Antibody mutations against a GreA/GreB N-terminal domain protein

The target is the transcription elongation factor GreA/GreB N-terminal domain-containing protein from the Microgenomates group: MNKNVKQEKLKLWKKQQAELEEQLSLAMVKKGEAAQEGDLRENAKYQDAAEQADLLSARLNNIQKMIKELEQNG

The starting antibody Fv, numbered sequentially along each chain: VH: QVQLVQSGAEVKKPGASVKVSCKASGYTFTDDYINWVRQAPGQGLEWMGNINPKNGKTNYNEKFKNRVTMTRDTSTSTVYMELSSLRSEDTAVYYCARLGVGGFDYWGQGTLVTVSS VL: DIVMTQSPDSLAVSLGERATINCKSSQSLLNDVIQKNFLTWYQQKPGQPPKLLIYWDSIRESGVPDRFSGSGSGTDFTLTISSLQAEDVAVYYCQNQYRYPLTFGGGTKVEIK

Predicted structure:
């Protein structure tokens, strides 16, 4: 893998990381807001936000690791 | 190299249970969710659920929630999927797969489970 | 559950010609904050596990040839193989990566005409 291909991958992955961080932040806010409500409709909002936070966190963890490994490995 | 190696083929009778293993190597086992996907002969792919190896949290497809159990053993870097009360329609190849940034980026070789009387 | 519907079930395409595979979701897969569709495409050859081709509807996985491209709008997605090669004979699956359960389409078998 040449230097230019490595730098293009890092640029893409760092952009994806920033996008996922923005989305996770919003999902966490929605989760916190829904947790303050007690009716059945608010429980559905909580479950939706919690699922999204779960999926986004898993993906964010993966891309953070991929970036770290690429930066450390020659 | 990231690698997922599954246990060997199984033949079971209706009403029995099966437990399939998936051993991970080449990455930090606790970092990435492991998903289970099955494929009946000549059919498409069906997502069964996943597990977070860090804390053991699971998400099951509602279709299987009363029959499937997913567990992990961090000391051996292995996840397990157990399916109980087997029926003939559970005959399938069962895959484990790692969740990447946007999809399942590494897959096990598959485990054929045959349910026949 | 989000239902994923692929069409056609199968298609035959001459070598070097374009293959087009469609996938429709019963709910939007668009993350409207980052404007990305969480839709994934896989290729599966006989006797092998699926291989990840494209994620976030249009981003090619590393090592996937550029003749594979994806596009879509919230519920309607297309995988295009711009010049079919012999090694592209396979079944192609779309997958919802937006919400649990992470459902798959029924598959599209691509053959050489």
């Amino acid at each position: 893998m040449n230097k230019n291909v490595k730098q293009e991958k890092l640029k893409l992955w760092k952009k994806q990381q920033a996008e996922l961080e923005e989305q996770l932040s919003l999902a966490m806010v929605k989760k916190g807001e829904a947790a303050q409500e007690g009716d059945l409709r608010e429980n559905a909002k909580y479950q939706d936000a919690a699922e999204q936070a779960d999926l986004l966190s898993a993906r964010l963890n993966n891309i953070q690791k991929m970036i770290k490994e690429l930066e450390q490995n020659g | 190299q990231v690698q997922l190696v599954q246990s060997g083929a199984e033949v079971k009778k209706p009403g029995a249970s099966v437990k399939v293993s998936c051993k991970a190597s080449g990455y930090t086992f606790t970092d990435d969710y492991i998903n289970w996907v099955r494929q009946a002969p000549g059919q498409g792919l069906e997502w069964m659920g996943n597990i977070n190896p860090k804390n053991g949290k699971t998400n099951y497809n509602e279709k299987f929630k009363n029959r499937v159990t997913m567990t992990r053993d961090t000391s051996t870097s292995t996840v397990y999927m157990e399916l109980s009360s087997l029926r003939s329609e559970d005959t399938a190849v069962y895959y484990c797969a790692r969740l990447g940034v946007g999809g399942f980026d590494y897959w096990g070789q598959g485990t054929l489970v045959t349910v026949s009387s | 559950d989000i239902v994923m519907t692929q069409s056609p079930d199968s298609l035959a395409v001459s070598l070097g010609e374009r293959a087009t595979i469609n996938c429709k979701s019963s709910q939007s897969l668009l993350n409207d904050v980052i404007q990305k569709n969480f839709l994934t495409w896989y290729q599966q050859k006989p006797g092998q596990p699926p291989k990840l081709l494209i994620y976030w509807d249009s981003i090619r996985e590393s090592g996937v040839p550029d003749r594979f491209s994806g596009s879509g709008s919230g519920t309607d997605f297309t995988l295009t193989i711009s010049s079919l090669q012999a090694e592209d004979v396979a079944v192609y699956y779309c997958q919802n990566q937006y919400r649990y359960p992470l459902t798959f389409g029924g598959g599209t078998k691509v053959e050489i005409k």

All structures and binding effects described here are computed, not measured.

Q: Light-chain Asn31, in CDR-L1, hydrogen-bonds to the target's Gln23 and lies against it. What does N31I do?

A: Predicted affinity increases, and this variant becomes the reference. Ile31 still rests on Gln23, which now hydrogen-bonds to the backbone of light-chain Val33. The branched hydrocarbon probably covers the glutamine's nonpolar stem while the backbone satisfies its amide.

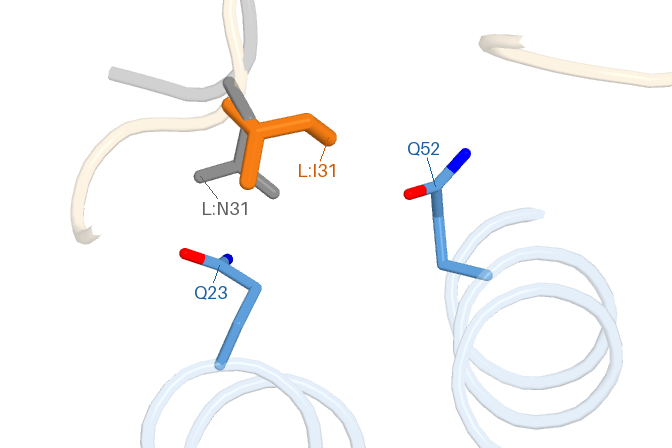
Light-chain N31I near target Gln23 and Gln52, with the old side chain gray, the new one orange and target residues blue. Dashes in these pictures mark polar contacts in a single prediction; a bond that most other predictions lack is treated as absent in the text.

Q: Next door, light-chain Asp32 only grazes the target's Gln23. What follows from reversing its charge with D32K?

A: Predicted binding is about the same, so the reference stays. Lys32 finds no lasting partner, and contacts gained elsewhere come with others lost. The position probably lies too far out for its charge to matter.

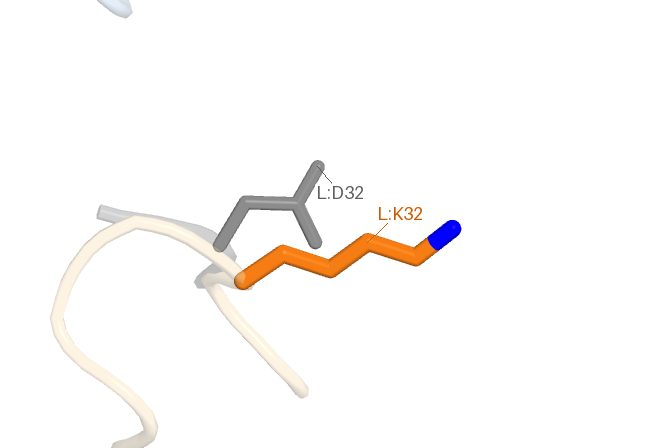
Light-chain D32K, with the old binder overlaid on the new pose and no target residue near enough to draw.

Q: Light-chain Val33 lies against the target's Glu22 and Gln23, and its backbone hydrogen-bonds to Gln23. How does V33Q fare?

A: The modelled interaction hardly changes, and Val33 is kept. Gln33 touches Gln23 and Leu26 but gives up Glu22 and the backbone bond, apparently an even trade.

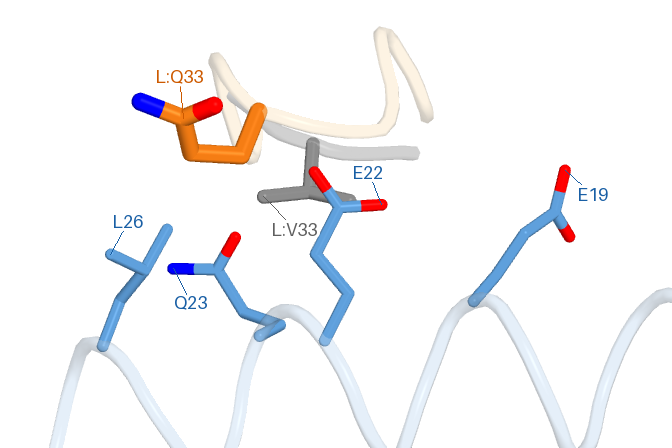
Light-chain V33Q beside target Glu19, Glu22, Gln23 and Leu26.

Q: Heavy-chain Tyr33, in CDR-H1, hydrogen-bonds to the target's Asp54 and rests on both Asp54 and Ala58. What is the effect of Y33R?

A: It is predicted to boost binding and joins the reference. Arg33 forms a salt bridge with Asp54 while keeping the Ala58 contact. Arginine likely suits the site because it pairs a positive tip with a stem long enough to lie across the alanine. Light-chain Gln97 also settles against target Arg59, and the light-chain Tyr100 backbone bonds to target Glu51.

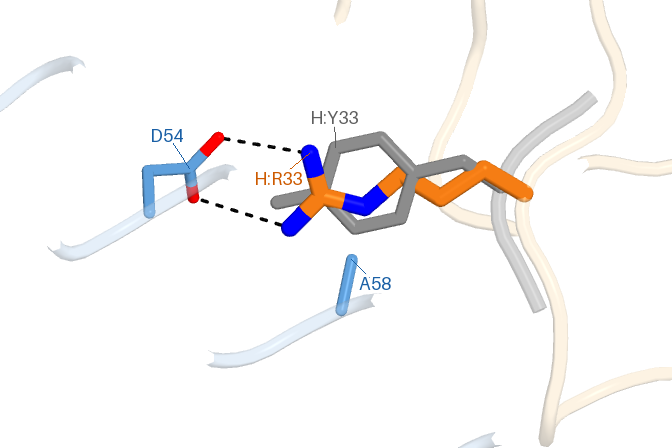
Heavy-chain Y33R with target Asp54 and Ala58.

Q: Light-chain Ile34 touches the target's Glu19, and light-chain Phe38 now lies against its Arg59. What happens with I34M+F38L?

A: Predicted binding is much weaker, and both mutations are dropped. Met34 reaches Leu20 as well as Glu19, but Leu38 scarcely meets Arg59, and light-chain Gln97 no longer lies against that arginine. Losing an aromatic face beside Arg59 may be the cost, though the two mutations cannot be separated.

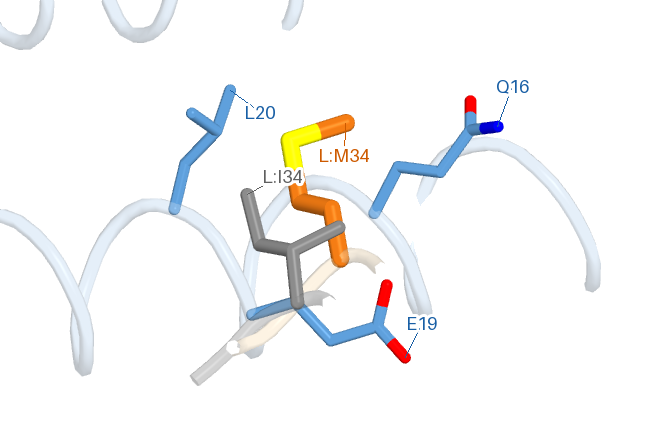
Light-chain I34M near target Gln16, Glu19 and Leu20.

Q: Heavy-chain Lys54, in CDR-H2, has no stable target contact. Heavy-chain Val101, in CDR-H3, touches the target's Ile63 and bonds through its backbone to Arg59 and Asn62. What does K54E+V101H bring?

A: The modelled interaction gets stronger, and both mutations enter the reference. His101 lies against Arg59, Ile63 and Met66 and adds a side-chain hydrogen bond to Asn62, keeping the backbone bond to Asn62 but not to Arg59. A polar ring plausibly suits this mixed surface. Glu54 makes no stable contact, so histidine is the likelier contributor, but neither is tested alone.

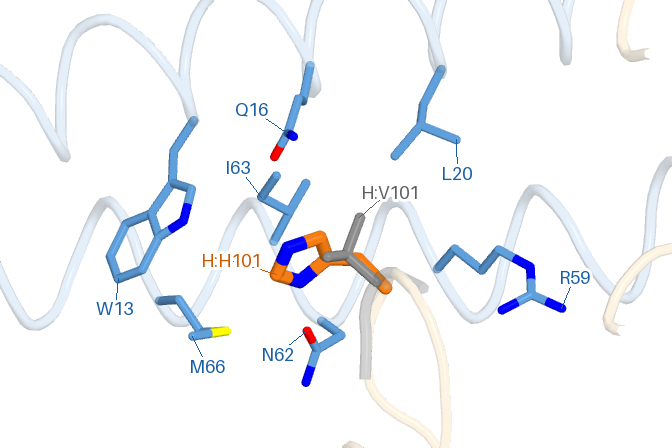
Heavy-chain V101H among target Trp13, Gln16, Leu20, Arg59, Asn62, Ile63 and Met66.

Q: Heavy-chain Gly100 just brushes the target's Arg59 and Asn62. What comes of adding a methyl group with G100A?

A: Predicted affinity is essentially unchanged, and glycine stays. Ala100 brushes the same residues, so the methyl seems to fit without burying useful surface.

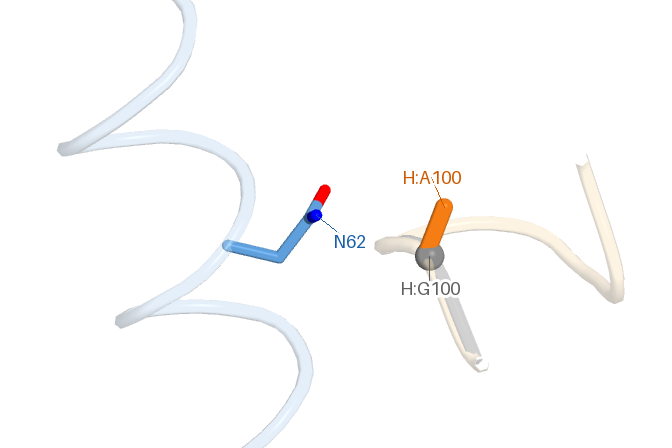
Heavy-chain G100A next to target Asn62.

Q: Heavy-chain Asp32 hydrogen-bonds to the target's Asn62 and forms a salt bridge with its Lys65, while light-chain Phe38 rests on Arg59. How does heavy-chain D32S + light-chain F38I turn out?

A: Predicted affinity decreases, and the reference stands. Ser32 loses both polar links, and Ile38 makes little contact with Arg59. Either loss could explain the result. A new bond from heavy-chain His101 to target Gln16 evidently does not compensate.

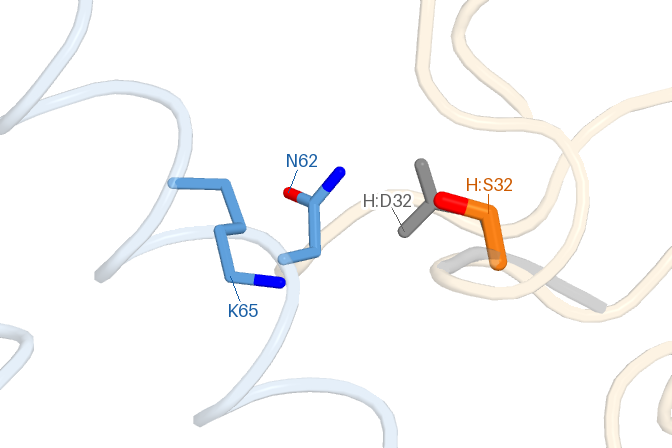
Heavy-chain D32S with target Asn62 and Lys65.

Q: In CDR-H3, heavy-chain Leu99 skims the target's Ala58, Arg59 and Asn62, and heavy-chain Gly103 skims Arg59. What does L99K+G103I do?

A: The pair is predicted to diminish binding sharply and is discarded. No reliable bound arrangement emerges, so there are no new contacts to read. A positive charge near Arg59, or bulk in place of a flexible glycine, could disturb the loop.

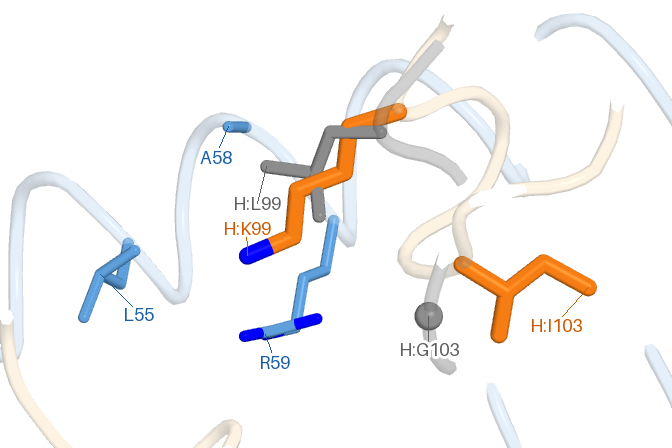
Heavy-chain L99K+G103I overlaid on the earlier design's pose, near target Leu55, Ala58 and Arg59.

Q: Light-chain Asp32 sits at the fringe of the target's Gln23 and Lys30. What if it turns hydrophobic, through D32L?

A: Predicted binding stays about level, and the reference is unchanged. Leu32 only grazes Gln23. Acidic, basic and nonpolar residues all perform similarly here, as expected of an exposed edge position.

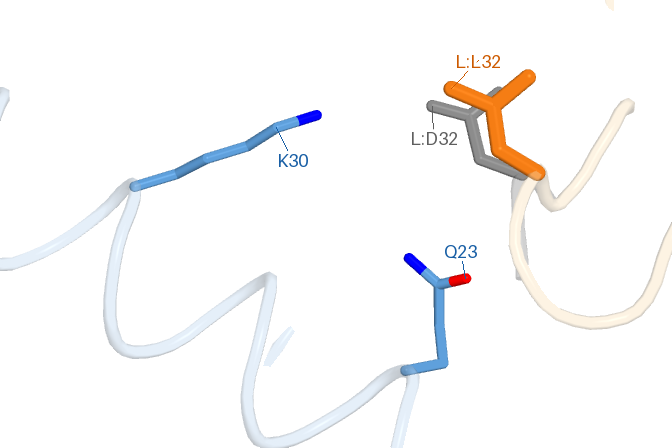
Light-chain D32L near target Gln23 and Lys30.

Q: Heavy-chain Asp32 links to the target's Asn62 and Lys65, and light-chain Ile34 touches its Glu19. What is the result of heavy-chain D32V + light-chain I34Y?

A: The modelled interaction gets far weaker, and neither mutation is kept. Tyr34 retains Glu19 and adds a hydrogen bond to Glu22, but Val32 cannot make aspartate's polar links. Heavy-chain His101 also loses its side-chain bond to Asn62, and light-chain Val33 its backbone bond to Gln23. Thinner hydrogen bonding around Asn62 is a plausible cause, though the tyrosine may share the blame.

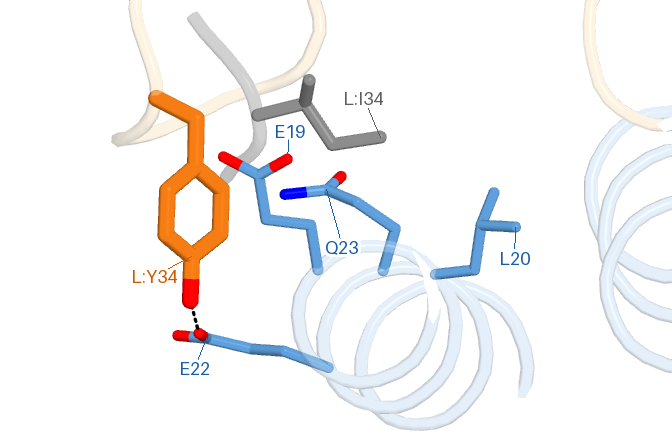
Light-chain I34Y beside target Glu19, Leu20, Glu22 and Gln23.

Q: Light-chain Tyr55, a framework residue, lies against the target's Gln16 and hydrogen-bonds to it. Light-chain Tyr100, in CDR-L3, rests on Glu51 and Leu55, with a backbone bond to Glu51. How does Y55M+Y100F fare?

A: Predicted affinity decreases steeply, so both tyrosines stay. The variant cannot be placed on the target with any certainty. Each mutation removes a hydroxyl, and methionine also gives up a ring, but which loss matters is unresolved.

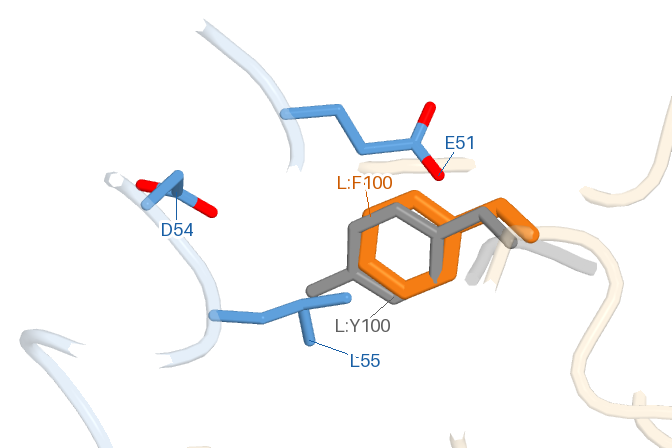
Light-chain Y100F overlaid on the earlier design's pose, with target Glu51, Asp54 and Leu55.

Q: Heavy-chain Gly102 lightly touches the target's Arg59, and light-chain Tyr100 lies on its Glu51 and Leu55. What follows from heavy-chain G102Q + light-chain Y100H?

A: Predicted binding is far weaker, and the reference holds. His100 keeps the tyrosine's contacts and adds a hydrogen bond to Glu51, while Gln102 grazes Asn62 and Met66. Light-chain Gln97 lies less closely against Arg59, but the contacts do not explain so large a drop.

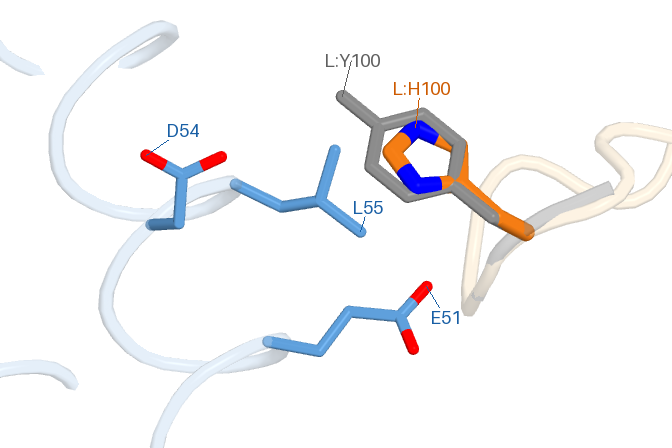
Light-chain Y100H with target Glu51, Asp54 and Leu55.

Q: Light-chain Phe38 meets the target's Arg59, and light-chain Tyr100 meets its Glu51 and Leu55. What happens when both grow, in F38Y+Y100W?

A: The modelled interaction gets much weaker, and the pair is set aside. No dependable bound structure is found. Both side chains remain aromatic, so their exact size and polarity may matter, although either mutation could be responsible.

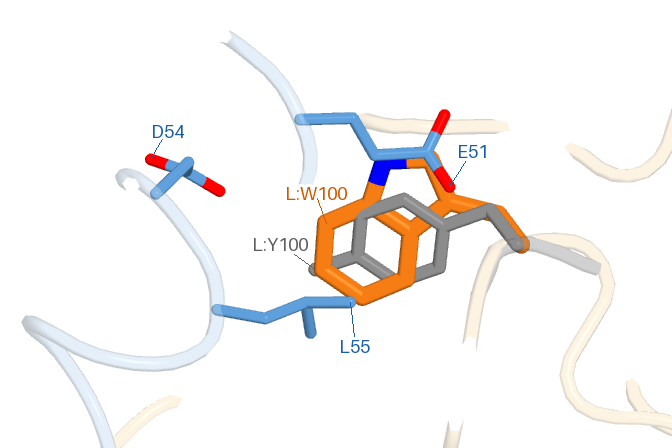
Light-chain Y100W overlaid on the earlier design's pose, near target Glu51, Asp54 and Leu55.

Q: Light-chain Ile34 rests on the target's Glu19, and light-chain Phe38 on its Arg59. What does I34G+F38Y do?

A: It is predicted to diminish binding greatly and is not carried forward. Tyr38 keeps Arg59 and hydrogen-bonds to Gln23, but Gly34 leaves Glu19 uncovered. Light-chain Gln97 loosens against Arg59, and light-chain Tyr100 loses its backbone bond to Glu51. A reshaped CDR-L1 may shift the light chain's fit, outweighing the added bond.

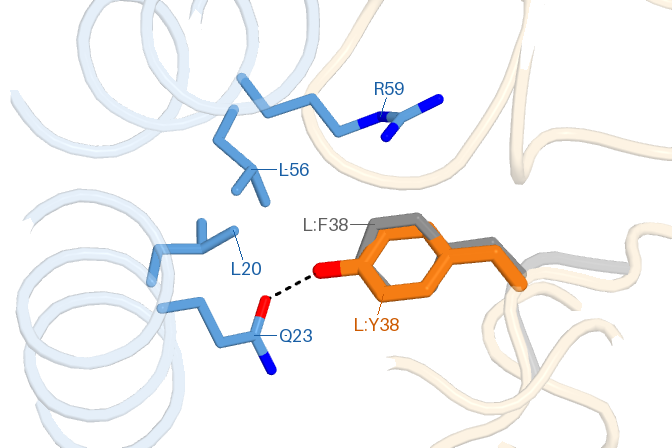
Light-chain F38Y among target Leu20, Gln23, Leu56 and Arg59.

Q: Heavy-chain Leu99 makes only glancing contact with the target's Ala58, Arg59 and Asn62. What about its isomer, through L99I?

A: Predicted affinity decreases sharply, and leucine stays. As with the variant carrying lysine here, no trustworthy bound arrangement appears. Leucine's slight contacts do not explain this. Its particular shape may support the CDR-H3 loop.

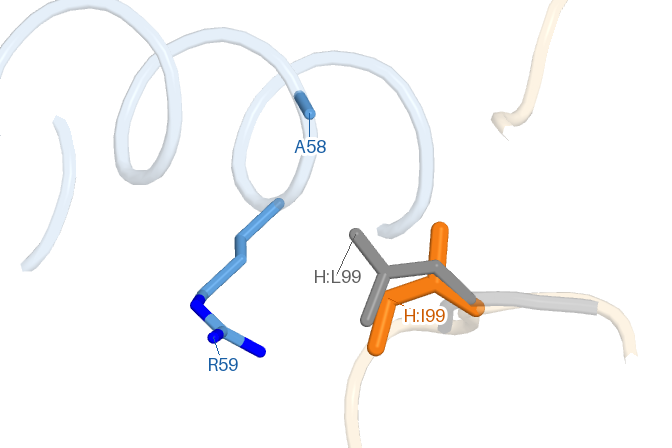
Heavy-chain L99I overlaid on the earlier design's pose, beside target Ala58 and Arg59.

Q: Light-chain Tyr55 offers the target's Gln16 both a ring and a hydrogen bond. How does Y55S compare?

A: Predicted binding is much weaker, so the reference keeps tyrosine. Ser55 has a hydroxyl but makes no lasting contact, presumably because it is too short. The need for a ring that carries a hydroxyl out to Gln16 would also fit the earlier methionine result.

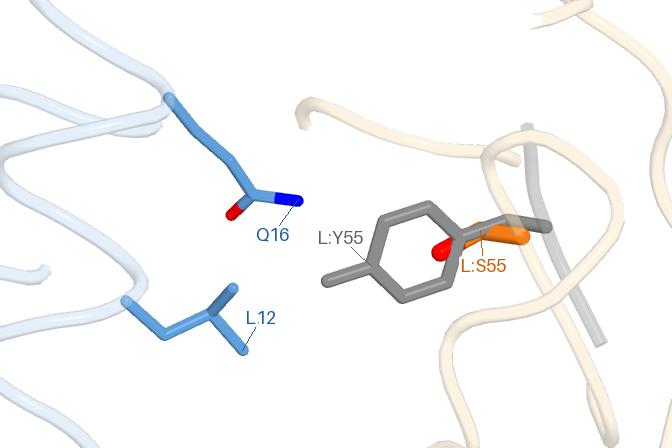
Light-chain Y55S near target Leu12 and Gln16.

Q: Heavy-chain Lys57, in CDR-H2, forms a salt bridge with the target's Asp54 in the starting design but only grazes it in the reference. What is the effect of K57R?

A: The modelled interaction gets far weaker, and lysine is retained. Arg57 finds no stable partner, and light-chain Gln97 loosens against target Arg59. These small changes leave the size of the drop unexplained.

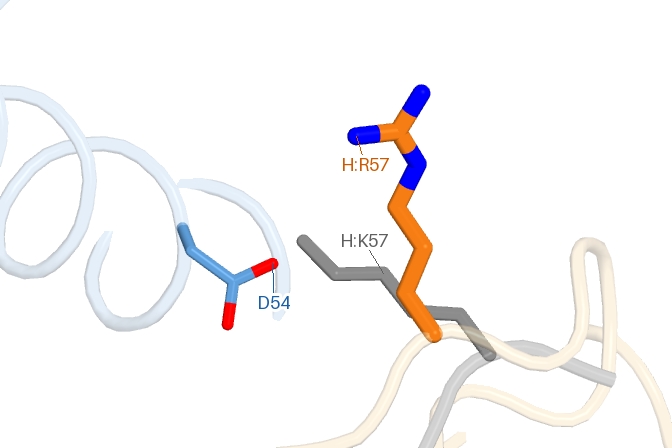
Heavy-chain K57R with target Asp54.

The best design overall is the reference from the sixth round, carrying light-chain N31I and heavy-chain Y33R+K54E+V101H. Its interface is modelled with confidence, and its predicted binding is far stronger than that of the starting design: VH: QVQLVQSGAEVKKPGASVKVSCKASGYTFTDDRINWVRQAPGQGLEWMGNINPENGKTNYNEKFKNRVTMTRDTSTSTVYMELSSLRSEDTAVYYCARLGHGGFDYWGQGTLVTVSS VL: DIVMTQSPDSLAVSLGERATINCKSSQSLLIDVIQKNFLTWYQQKPGQPPKLLIYWDSIRESGVPDRFSGSGSGTDFTLTISSLQAEDVAVYYCQNQYRYPLTFGGGTKVEIK

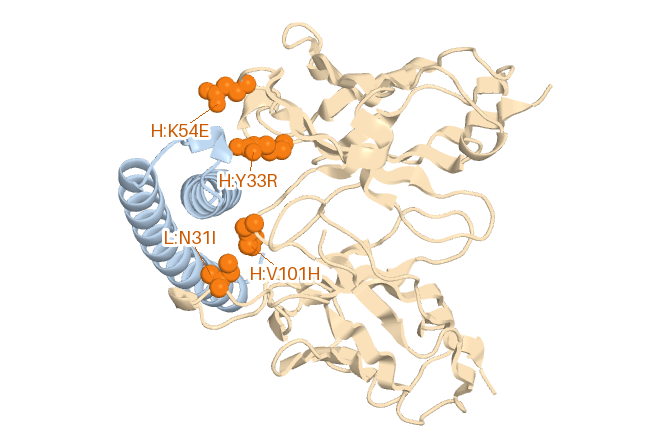
The final complex, with the target pale blue, the binder pale orange and side chains that differ from the start shown as orange spheres.

Against this helical target, the predictions favor a nonpolar residue at light-chain 31 against target Gln23, arginine at heavy-chain 33 to pair with target Asp54, and a light-chain tyrosine at 55 to reach target Gln16. With less certainty, since the evidence comes from paired mutations, they favor heavy-chain His101 on the target's Arg59, Asn62, Ile63 and Met66, and heavy-chain Asp32 facing its Asn62 and Lys65. The same caution applies to keeping light-chain Ile34, Phe38 and Tyr100 on target Glu19, Arg59 and the Glu51/Leu55 patch, respectively. Light-chain Trp56, Gln97 and Arg99 also hold the modelled interface but are never varied.

Light-chain 32 and 33 and heavy-chain 100 tolerate the changes tried, without gain. The predictions argue against shortening light-chain Tyr55, replacing the glycines at heavy-chain 102 and 103 with bulky residues (tested only in pairs), and even conservative swaps at heavy-chain Leu99 and Lys57, which matter more than their faint contacts suggest.